Editing a minibinder against a Nanoarchaeota RNA-binding protein

The target, an RNA-binding protein from Nanoarchaeota or possibly one domain of it: MYTYEFDIGDIKVSELENLLKERNIKYNRNKNKIIVYCEDFYFLYKFDKFVKGLKAGFDIKKLSNILDNDWDILEIDLKQVFEKKMNHIVRIKGRIIGEEGKVLEELRKRTNADIIIKDKYIYILGDNISLQSAYEGIKRIIKGEKHNTVFNYLDKYIKDLMNKDKEFARYIK

The starting 70-residue minibinder: MIFFPGFQKIFKIYSEKFNNIGNESAFDFFISLAEKYKKKFFKEDFDEDEVEKFLEELKEELNELIEKLK

Predicted structure:
């Protein structure tokens, strides 16, 4: 039997405990920590991603797709991955968010990914196609491509991913 | 990249192999390896031949980890 322990921090603990109880997941709570007990290693692998998503601030209902539908979470460290200084990070975040959040909302709509930008991190939640397309869009915006150019490219990129995913599904049958 | 579902499938298959090992460090090593390869997958621009070799390298490291933890 494996144990998985994590600090509660800012997690909405009542919602989390309700989910654990509804799913018959064995756990103990010590004041600042939760310990989950499970014999299924694959579940714990997915649960680790689910906890990361909770700490990133994603809605617990959306995060349930990590457990149920093979969704995943991607963490991008803007300082580490792109070697950007802190003042450049603020400017880059501004370009990704856009005026009144319109660029970020367009990214979410086109990719069907949920996206949180927090400090020096970008968190992306979604299925395979959503993760790849959102990452590609963000990467291009960081490189300085104009927003319209990025979105036009994403439309083609997403179509290509969908066609390849459809071909892959036929291949494995 | 079309092979991301294949990447997830490998981790699913290999995680089932870990269920009976009972080594308390197994989970930390498995997660570390999974994150290493996920970062590589998203960072690098692979063609189809390179993706196949990438997946074989992942399998080799997973098999080595299983043998080490037995």
């Amino acid at each position: 039997m494996y144990t998985y322990e994590f600090d509660i921090g800012d997690i909405k603990v009542s919602e989390l405990e309700n989910l654990l109880k509804e799913r018959n997941i064995k756990y103990n709570r010590n004041k600042n920590k939760i310990i989950v007990y499970c014999e299924d290693f694959y579940f714990l692998y997915k649960f680790d991603k689910f906890v990361k998503g909770l700490k990133a601030g994603f809605d617990i209902k959306k995060l349930s797709n990590i457990l149920d539908n093979d969704w995943d979470i991607l963490e991008i460290d803007l300082k580490q991955v792109f070697e950007k200084k802190m003042n450049h990070i603020v400017r880059i975040k501004g370009r990704i968010i856009g005026e009144e959040g319109k660029v970020l909302e367009e990214l979410r709509k086109r990719t069907n990914a949920d996206i949180i930008i927090k400090d020096k991190y970008i968190y992306i939640l979604g299925d395979n196609i959503s993760l790849q397309s959102a990452y590609e869009g963000i990467k291009r915006i960081i490189k300085g491509e104009k927003h319209n150019t990025v979105f036009n490219y994403l439309d083609k990129y997403i179509k290509d991913l969908m066609n390849k995913d459809k071909e892959f599904a036929r291949y494995i049958k | 990249m079309i092979f991301f579902p294949g990447f997830q499938k490998i981790f699913k298959i290999y995680s089932e192999k870990f269920n009976n090992i009972g080594n308390e460090s197994a989970f930390d090593f498995f997660i570390s390896l999974a994150e290493k390869y996920k970062k590589k997958f998203f960072k690098e621009d692979f063609d189809e031949d390179e993706v196949e070799k990438f997946l074989e390298e992942l399998k080799e490291e997973l098999n080595e980890l299983i043998e080490k933890l037995k």

The site included the target's strand residues Y2 and Y4, a helix carrying F41, Y42, L44 and Y45, and a second patch around L74, N128, L131, Q132 and Y135, with K164 and D165 nearby. All structures and outcomes here were computational predictions, not laboratory measurements. Edits always refer to the binder, and each candidate was made from, and compared with, the best design so far.

1. Predicted binding after I2L/E24N improved greatly. Binder N24, in a loop, hydrogen-bonded to target T3 and its backbone, where E24 had made no stable contact. L2 gave up I2's contact with target K164. The new bonds may have anchored the loop, though neither edit was tested alone. Both were carried forward.

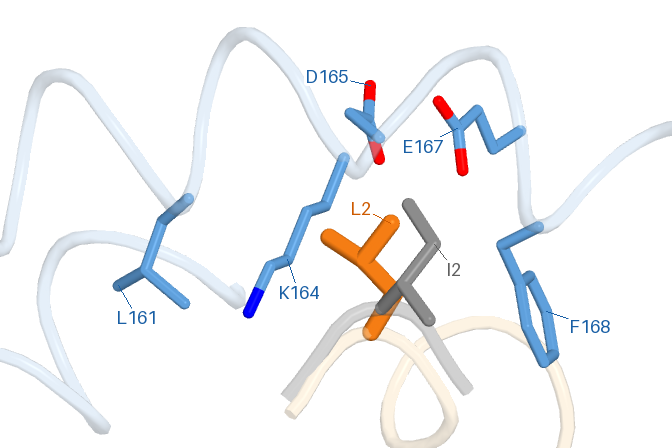
I2L near target L161, K164 and F168, with the old side chain gray, the new one orange and target residues blue. These views use one predicted model apiece and draw its polar contacts as dashes; the text follows the consensus of the predictions, so the two can differ.

2. P5V/K9L/N23L/E35I was predicted to strongly disfavor complex formation. The candidate could not be placed reliably, so its contacts were unknown. Binder P5 had rested against target N128 and F168, and E35 had formed a salt bridge with target K52, which isoleucine cannot do.

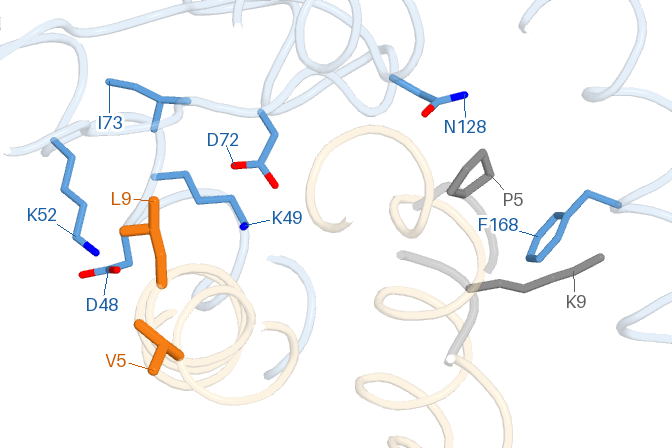
P5V and K9L laid onto the earlier pose, with target K52, N128 and F168.

3. Variant L2F/K12S/F27L/E48A was predicted to be affinity-lowering. In the binder's second helix, L27 kept target Y2, F41 and L44 but lacked F27's reach to Y4 and Y45. F2 gained target K164, S12 still met target Y42, and position 48 stayed uninvolved. No single edit could be blamed.

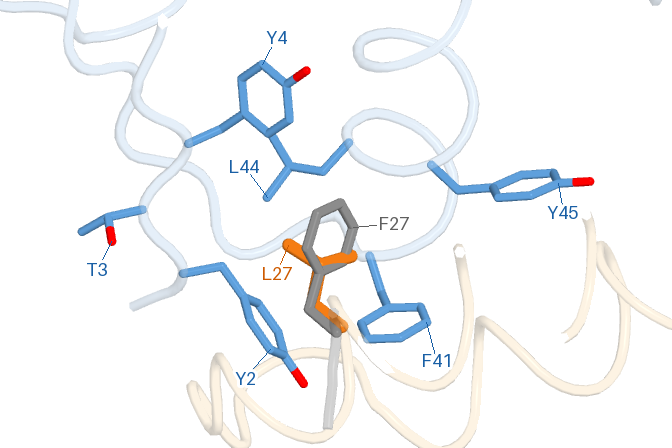
F27L among target Y2, Y4, F41, L44 and Y45.

4. Modelled binding after L2W/P5V was reduced. Binder W2 lay against target Q132, L161 and K164, where L2 had no lasting partner, and V5 kept proline's contacts with target N128 and F168. The added contact did not explain the decline.

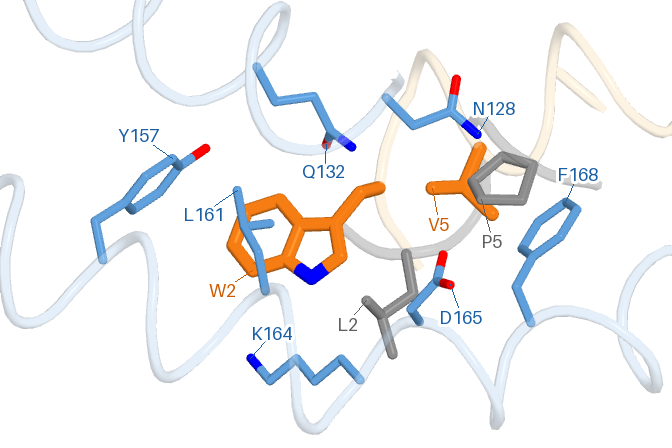
L2W and P5V beside target N128, Q132, L161, K164 and F168.

5. F3H/P5G/K40R was predicted to favor complex formation. Binder H3 traded phenylalanine's contact with target F168 for K164 and D165, hydrogen-bonding to the latter. G5 only grazed target N128, and position 40 stayed uninvolved. The backbones of binder L2 and F4 gained hydrogen bonds to target Q132, so a polar histidine and a flexible glycine may have let the N-terminus settle. All three edits were carried forward.

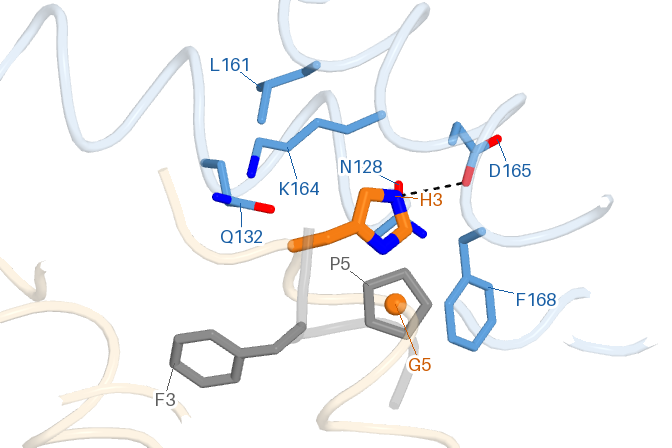
F3H and P5G near target N128, Q132, K164, D165 and F168.

6. Variant F4K/G5E was computed to be strongly affinity-lowering. Binder F4, in the first helix, had lain against target D72, N128, L131 and Q132, whereas K4 kept only N128. E5 brought a negative charge close to target D165, and binder H3 lost its bond to that residue. Both lost packing and repulsion were plausible causes.

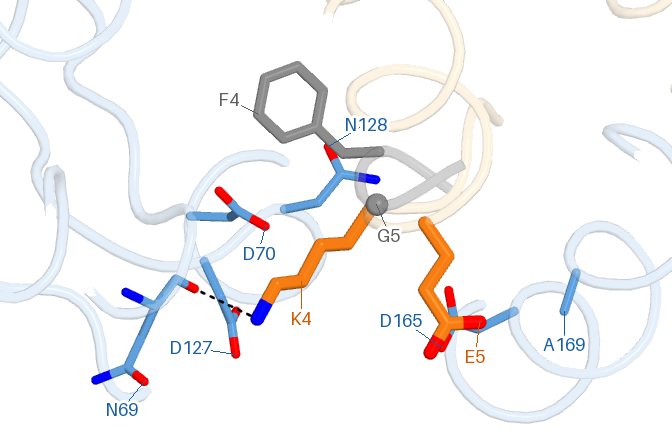
F4K and G5E with target N128 and D165, the old binder laid onto the new pose.

7. Predicted binding after F4Q/S15R/F41W fell sharply. Binder Q4 held none of the ring's contacts, and W41 only brushed target Q132, where binder F41 had packed. R15 gained a salt bridge with target D40 but left target F41. The new charge pair apparently could not replace the lost packing.

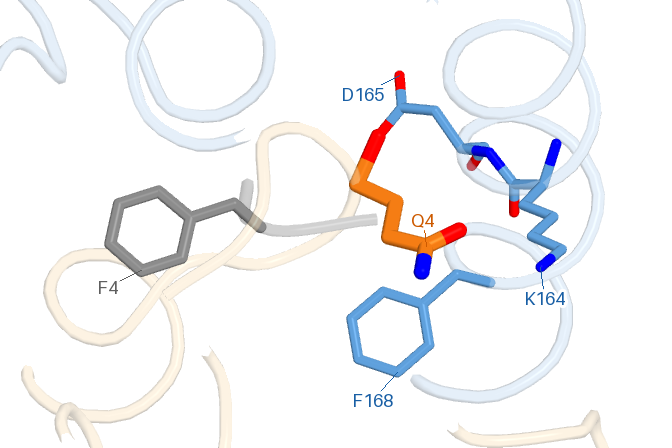
F4Q with target K164, D165 and F168, the old binder laid onto the new pose.

8. H3K/S15A left predicted complex formation about the same. Binder K3 exchanged histidine's bond to target D165 for bonds to the backbone of target L161 and K164. A15, like serine, fitted against target F41 and Y42, suggesting the hydroxyl was dispensable. Neither edit was carried forward.

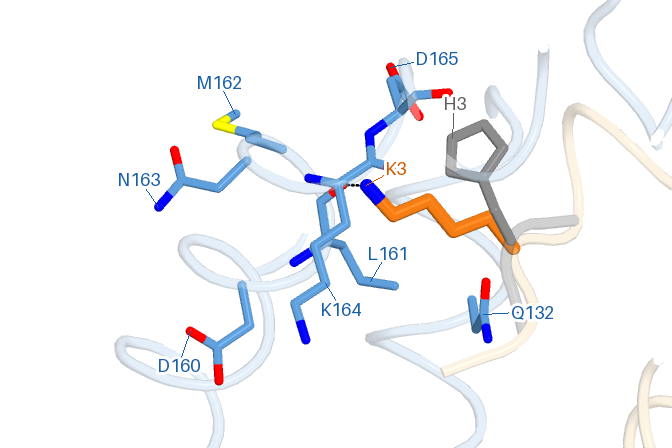
H3K beside target L161, K164 and D165.

9. Variant M1G/K9L/F18N/N23D was predicted to be strongly affinity-lowering, and its position on the target was uncertain. The edits removed nonpolar side chains that had been in use: binder M1 against target Y157, D160, L161 and K164, and F18 against target F41. K9 had met target F168, while N23 had been peripheral.

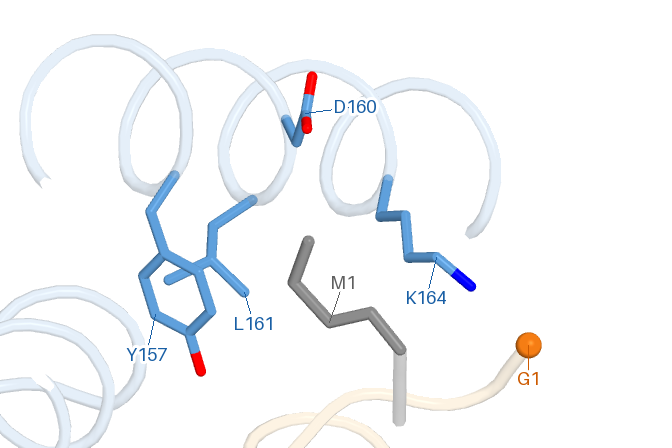
M1G laid onto the earlier pose, with target Y157, D160, L161 and K164.

10. Computed binding after N20H/I21Y/F42Q was much reduced. Binder F42, in the second helix, had contacted target L74, L131, Q132 and Y135. Q42 kept only Y135 and added a hydrogen bond to the backbone of target E75, probably a poor trade on this largely nonpolar patch. H20 lost N20's backbone bond with target E39, and Y21 found no partner.

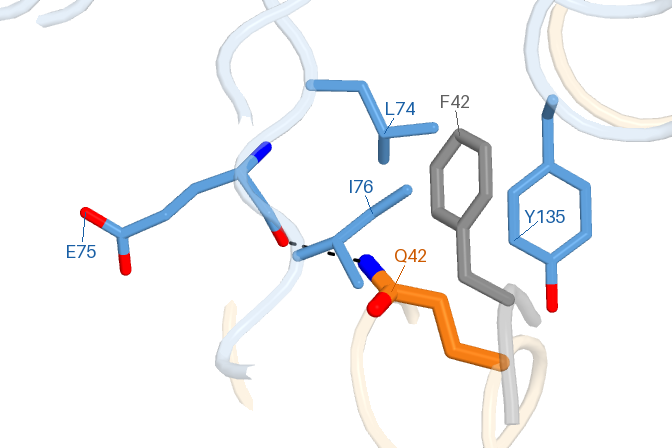
F42Q with target L74, E75 and Y135, the old binder laid onto the new pose.

11. N19D/N23D was predicted to leave complex formation essentially unaffected. Binder D19 kept asparagine's hydrogen bond to the backbone of target F41, despite a like charge at nearby target D40. Position 23 still only skimmed target Y2. These charges seemed tolerated, but were not carried forward.

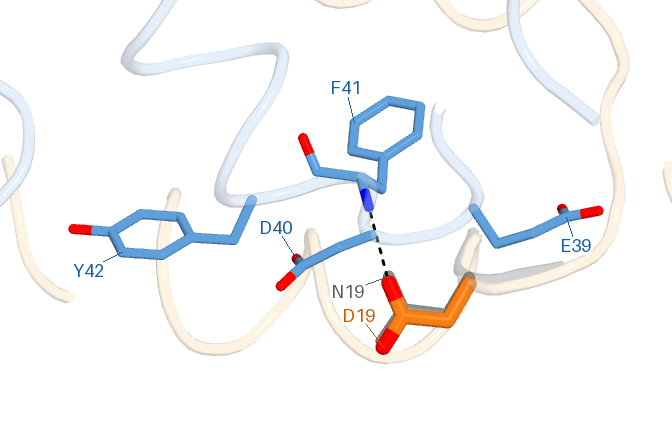
N19D next to target D40 and F41.

12. Variant S15W/I21Y/F30L/K38R was modelled as strongly affinity-lowering. Binder L30 lost F30's contacts with target F41 and Y45. W15 extended to target Y45 while binder F11 lost it, suggesting crowding. R38 preserved lysine's salt bridge with target D72 and bond to the I73 backbone, and Y21 again had no partner.

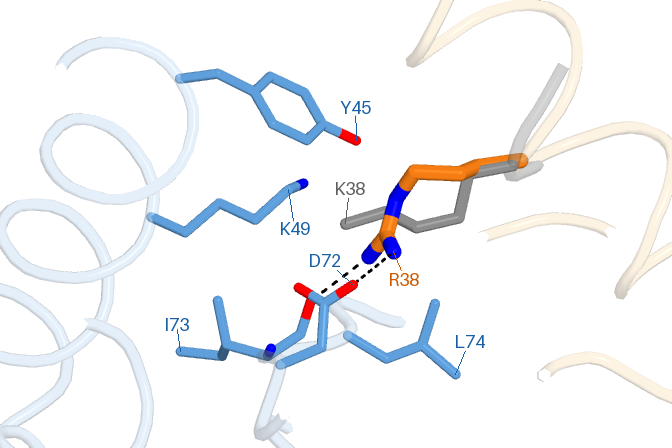
K38R near target K49, D72 and I73.

13. Predicted binding after F18A/G22D/K38L/F42P dropped steeply, and the pose shifted. Binder L38 could not keep lysine's bonds to target D72 and I73. P42 met target I76 instead of filling the patch around L74 and L131, and proline may also have strained the helix. A18 and D22 both lost backbone bonds to target Y2.

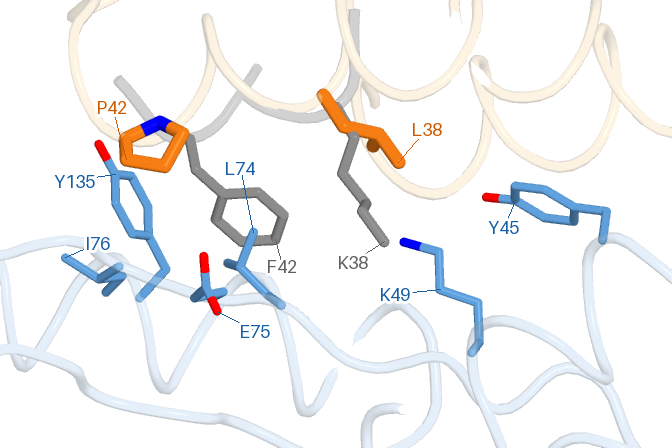
F42P and K38L with target K49, L74, I76 and Y135, the old binder laid onto the new pose.

14. Q8R/G22M/F30W/F41M was predicted to strongly disfavor complex formation, and no dependable placement emerged. Previously, binder F30 had sat against target F41 and Y45, binder F41 against target Q132, and G22's backbone had bonded to target Y2. Q8 had lightly touched target D70, D72 and N128. The cause remained open.

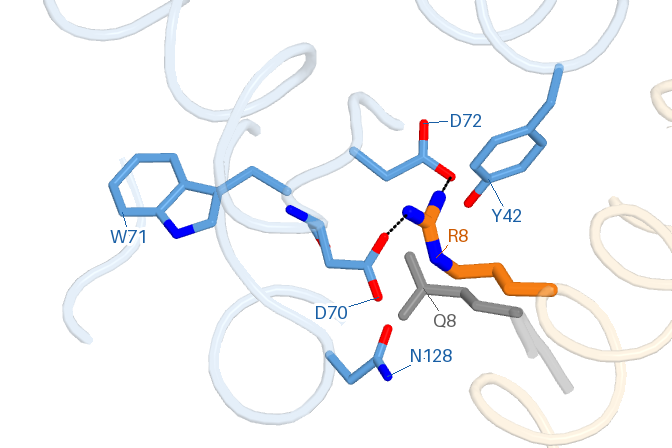
Q8R near target D70, D72 and N128.

15. Variant F4S/F11L/K12W/F30W was predicted to be strongly affinity-lowering. Binder S4 hydrogen-bonded to target N128 but lost D72, L131 and Q132. L11, W12 and W30 all kept their predecessors' partners, making the missing ring at position 4 the likeliest cause.

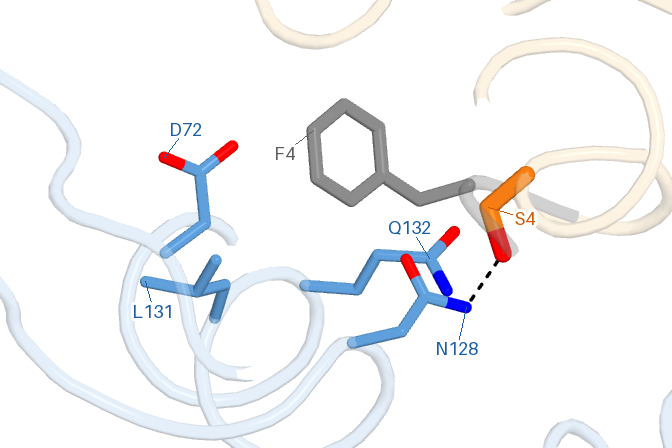
F4S beside target D72, N128, L131 and Q132.

16. Modelled binding after F18I/N23I/I31V/D45E was greatly reduced. Binder V31, shorter than isoleucine, scarcely reached target Y45 and D48. I18 and I23 kept the earlier contacts, and E45 kept the salt bridge with target K139. Elsewhere, binder N20 lost target E39 and F27 lost target Y2. These modest changes only partly explained so large a drop.

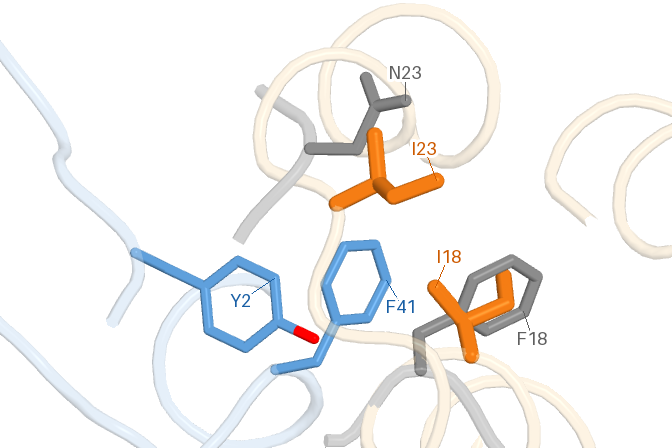
F18I and N23I near target Y2 and F41.

17. G22D/F27Y was computed to strongly disfavor complex formation. Binder Y27 hydrogen-bonded to the backbone of target L44 but lost Y2 and Y45. D22 lost glycine's bond to target Y2, and binder N24 released target T3. A hydroxyl in a nonpolar cluster or a new charge in the loop may have been responsible.

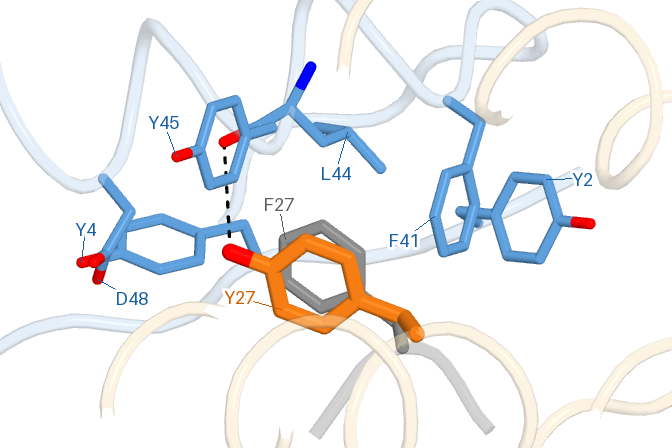
F27Y among target Y2, Y4, F41, L44 and Y45.

18. Variant F11I/S15A/G22N/F27L was predicted to be affinity-enhancing. Binder I11 kept target Y45, and A15 kept target F41 and Y42. L27 held target Y4, F41 and L44, giving up Y2 and Y45, while binder A26 gained target Y2 and F41. N22 lost the backbone bond to target Y2, which binder I21 took over. Smaller side chains may have let the helices sit closer, but F27L had also appeared in the weaker-scoring candidate 3, so the credit belonged to the combination. All four edits were carried forward.

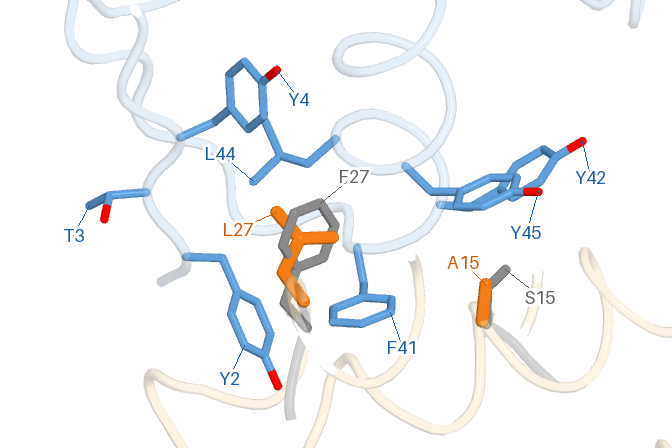
F27L and S15A with target Y4, F41, Y42, L44 and Y45.

Candidate 18 was the best overall, with a confidently modelled interface and predicted binding far better than the start. It carried I2L/F3H/P5G/F11I/S15A/G22N/E24N/F27L/K40R.

Its sequence: MLHFGGFQKIIKIYAEKFNNINNNSALDFFISLAEKYKKRFFKEDFDEDEVEKFLEELKEELNELIEKLK

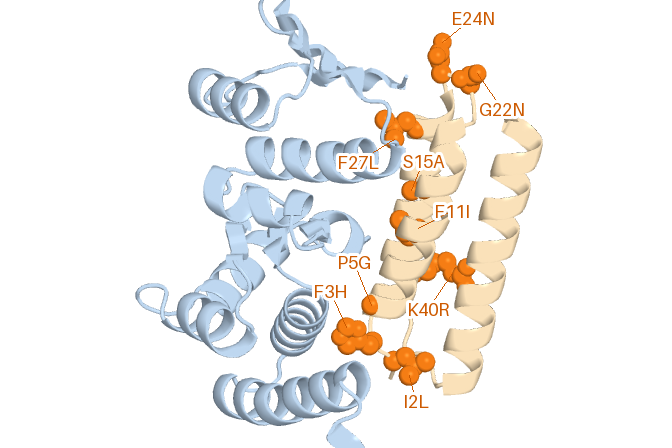
The final complex, with the target pale blue, the binder pale orange and side chains that differ from the start as orange spheres.

The predictions favored a nonpolar binder face over target Y4, F41, Y42, L44 and Y45: isoleucine at 11 and 31, phenylalanine at 18 and 30, a small residue at 15 and, with suitable neighbors, leucine at 27. On the patch around target N128, Q132 and Y135, they favored phenylalanine at binder positions 4 and 42. Polar groups suited the edges: histidine or lysine at 3 near target D165, a positive charge at 38 for target D72, and a hydrogen-bonding side chain at 19 for the target F41 backbone.

The changes to avoid, judged only from candidates with several edits, were polar replacements for binder F4 or F42, any replacement tried for F18 or F30, bulk at 15, and acidic residues at 5 or 22. In these predictions, a new hydrogen bond or salt bridge did not make up for losing the ring at 4 or 42.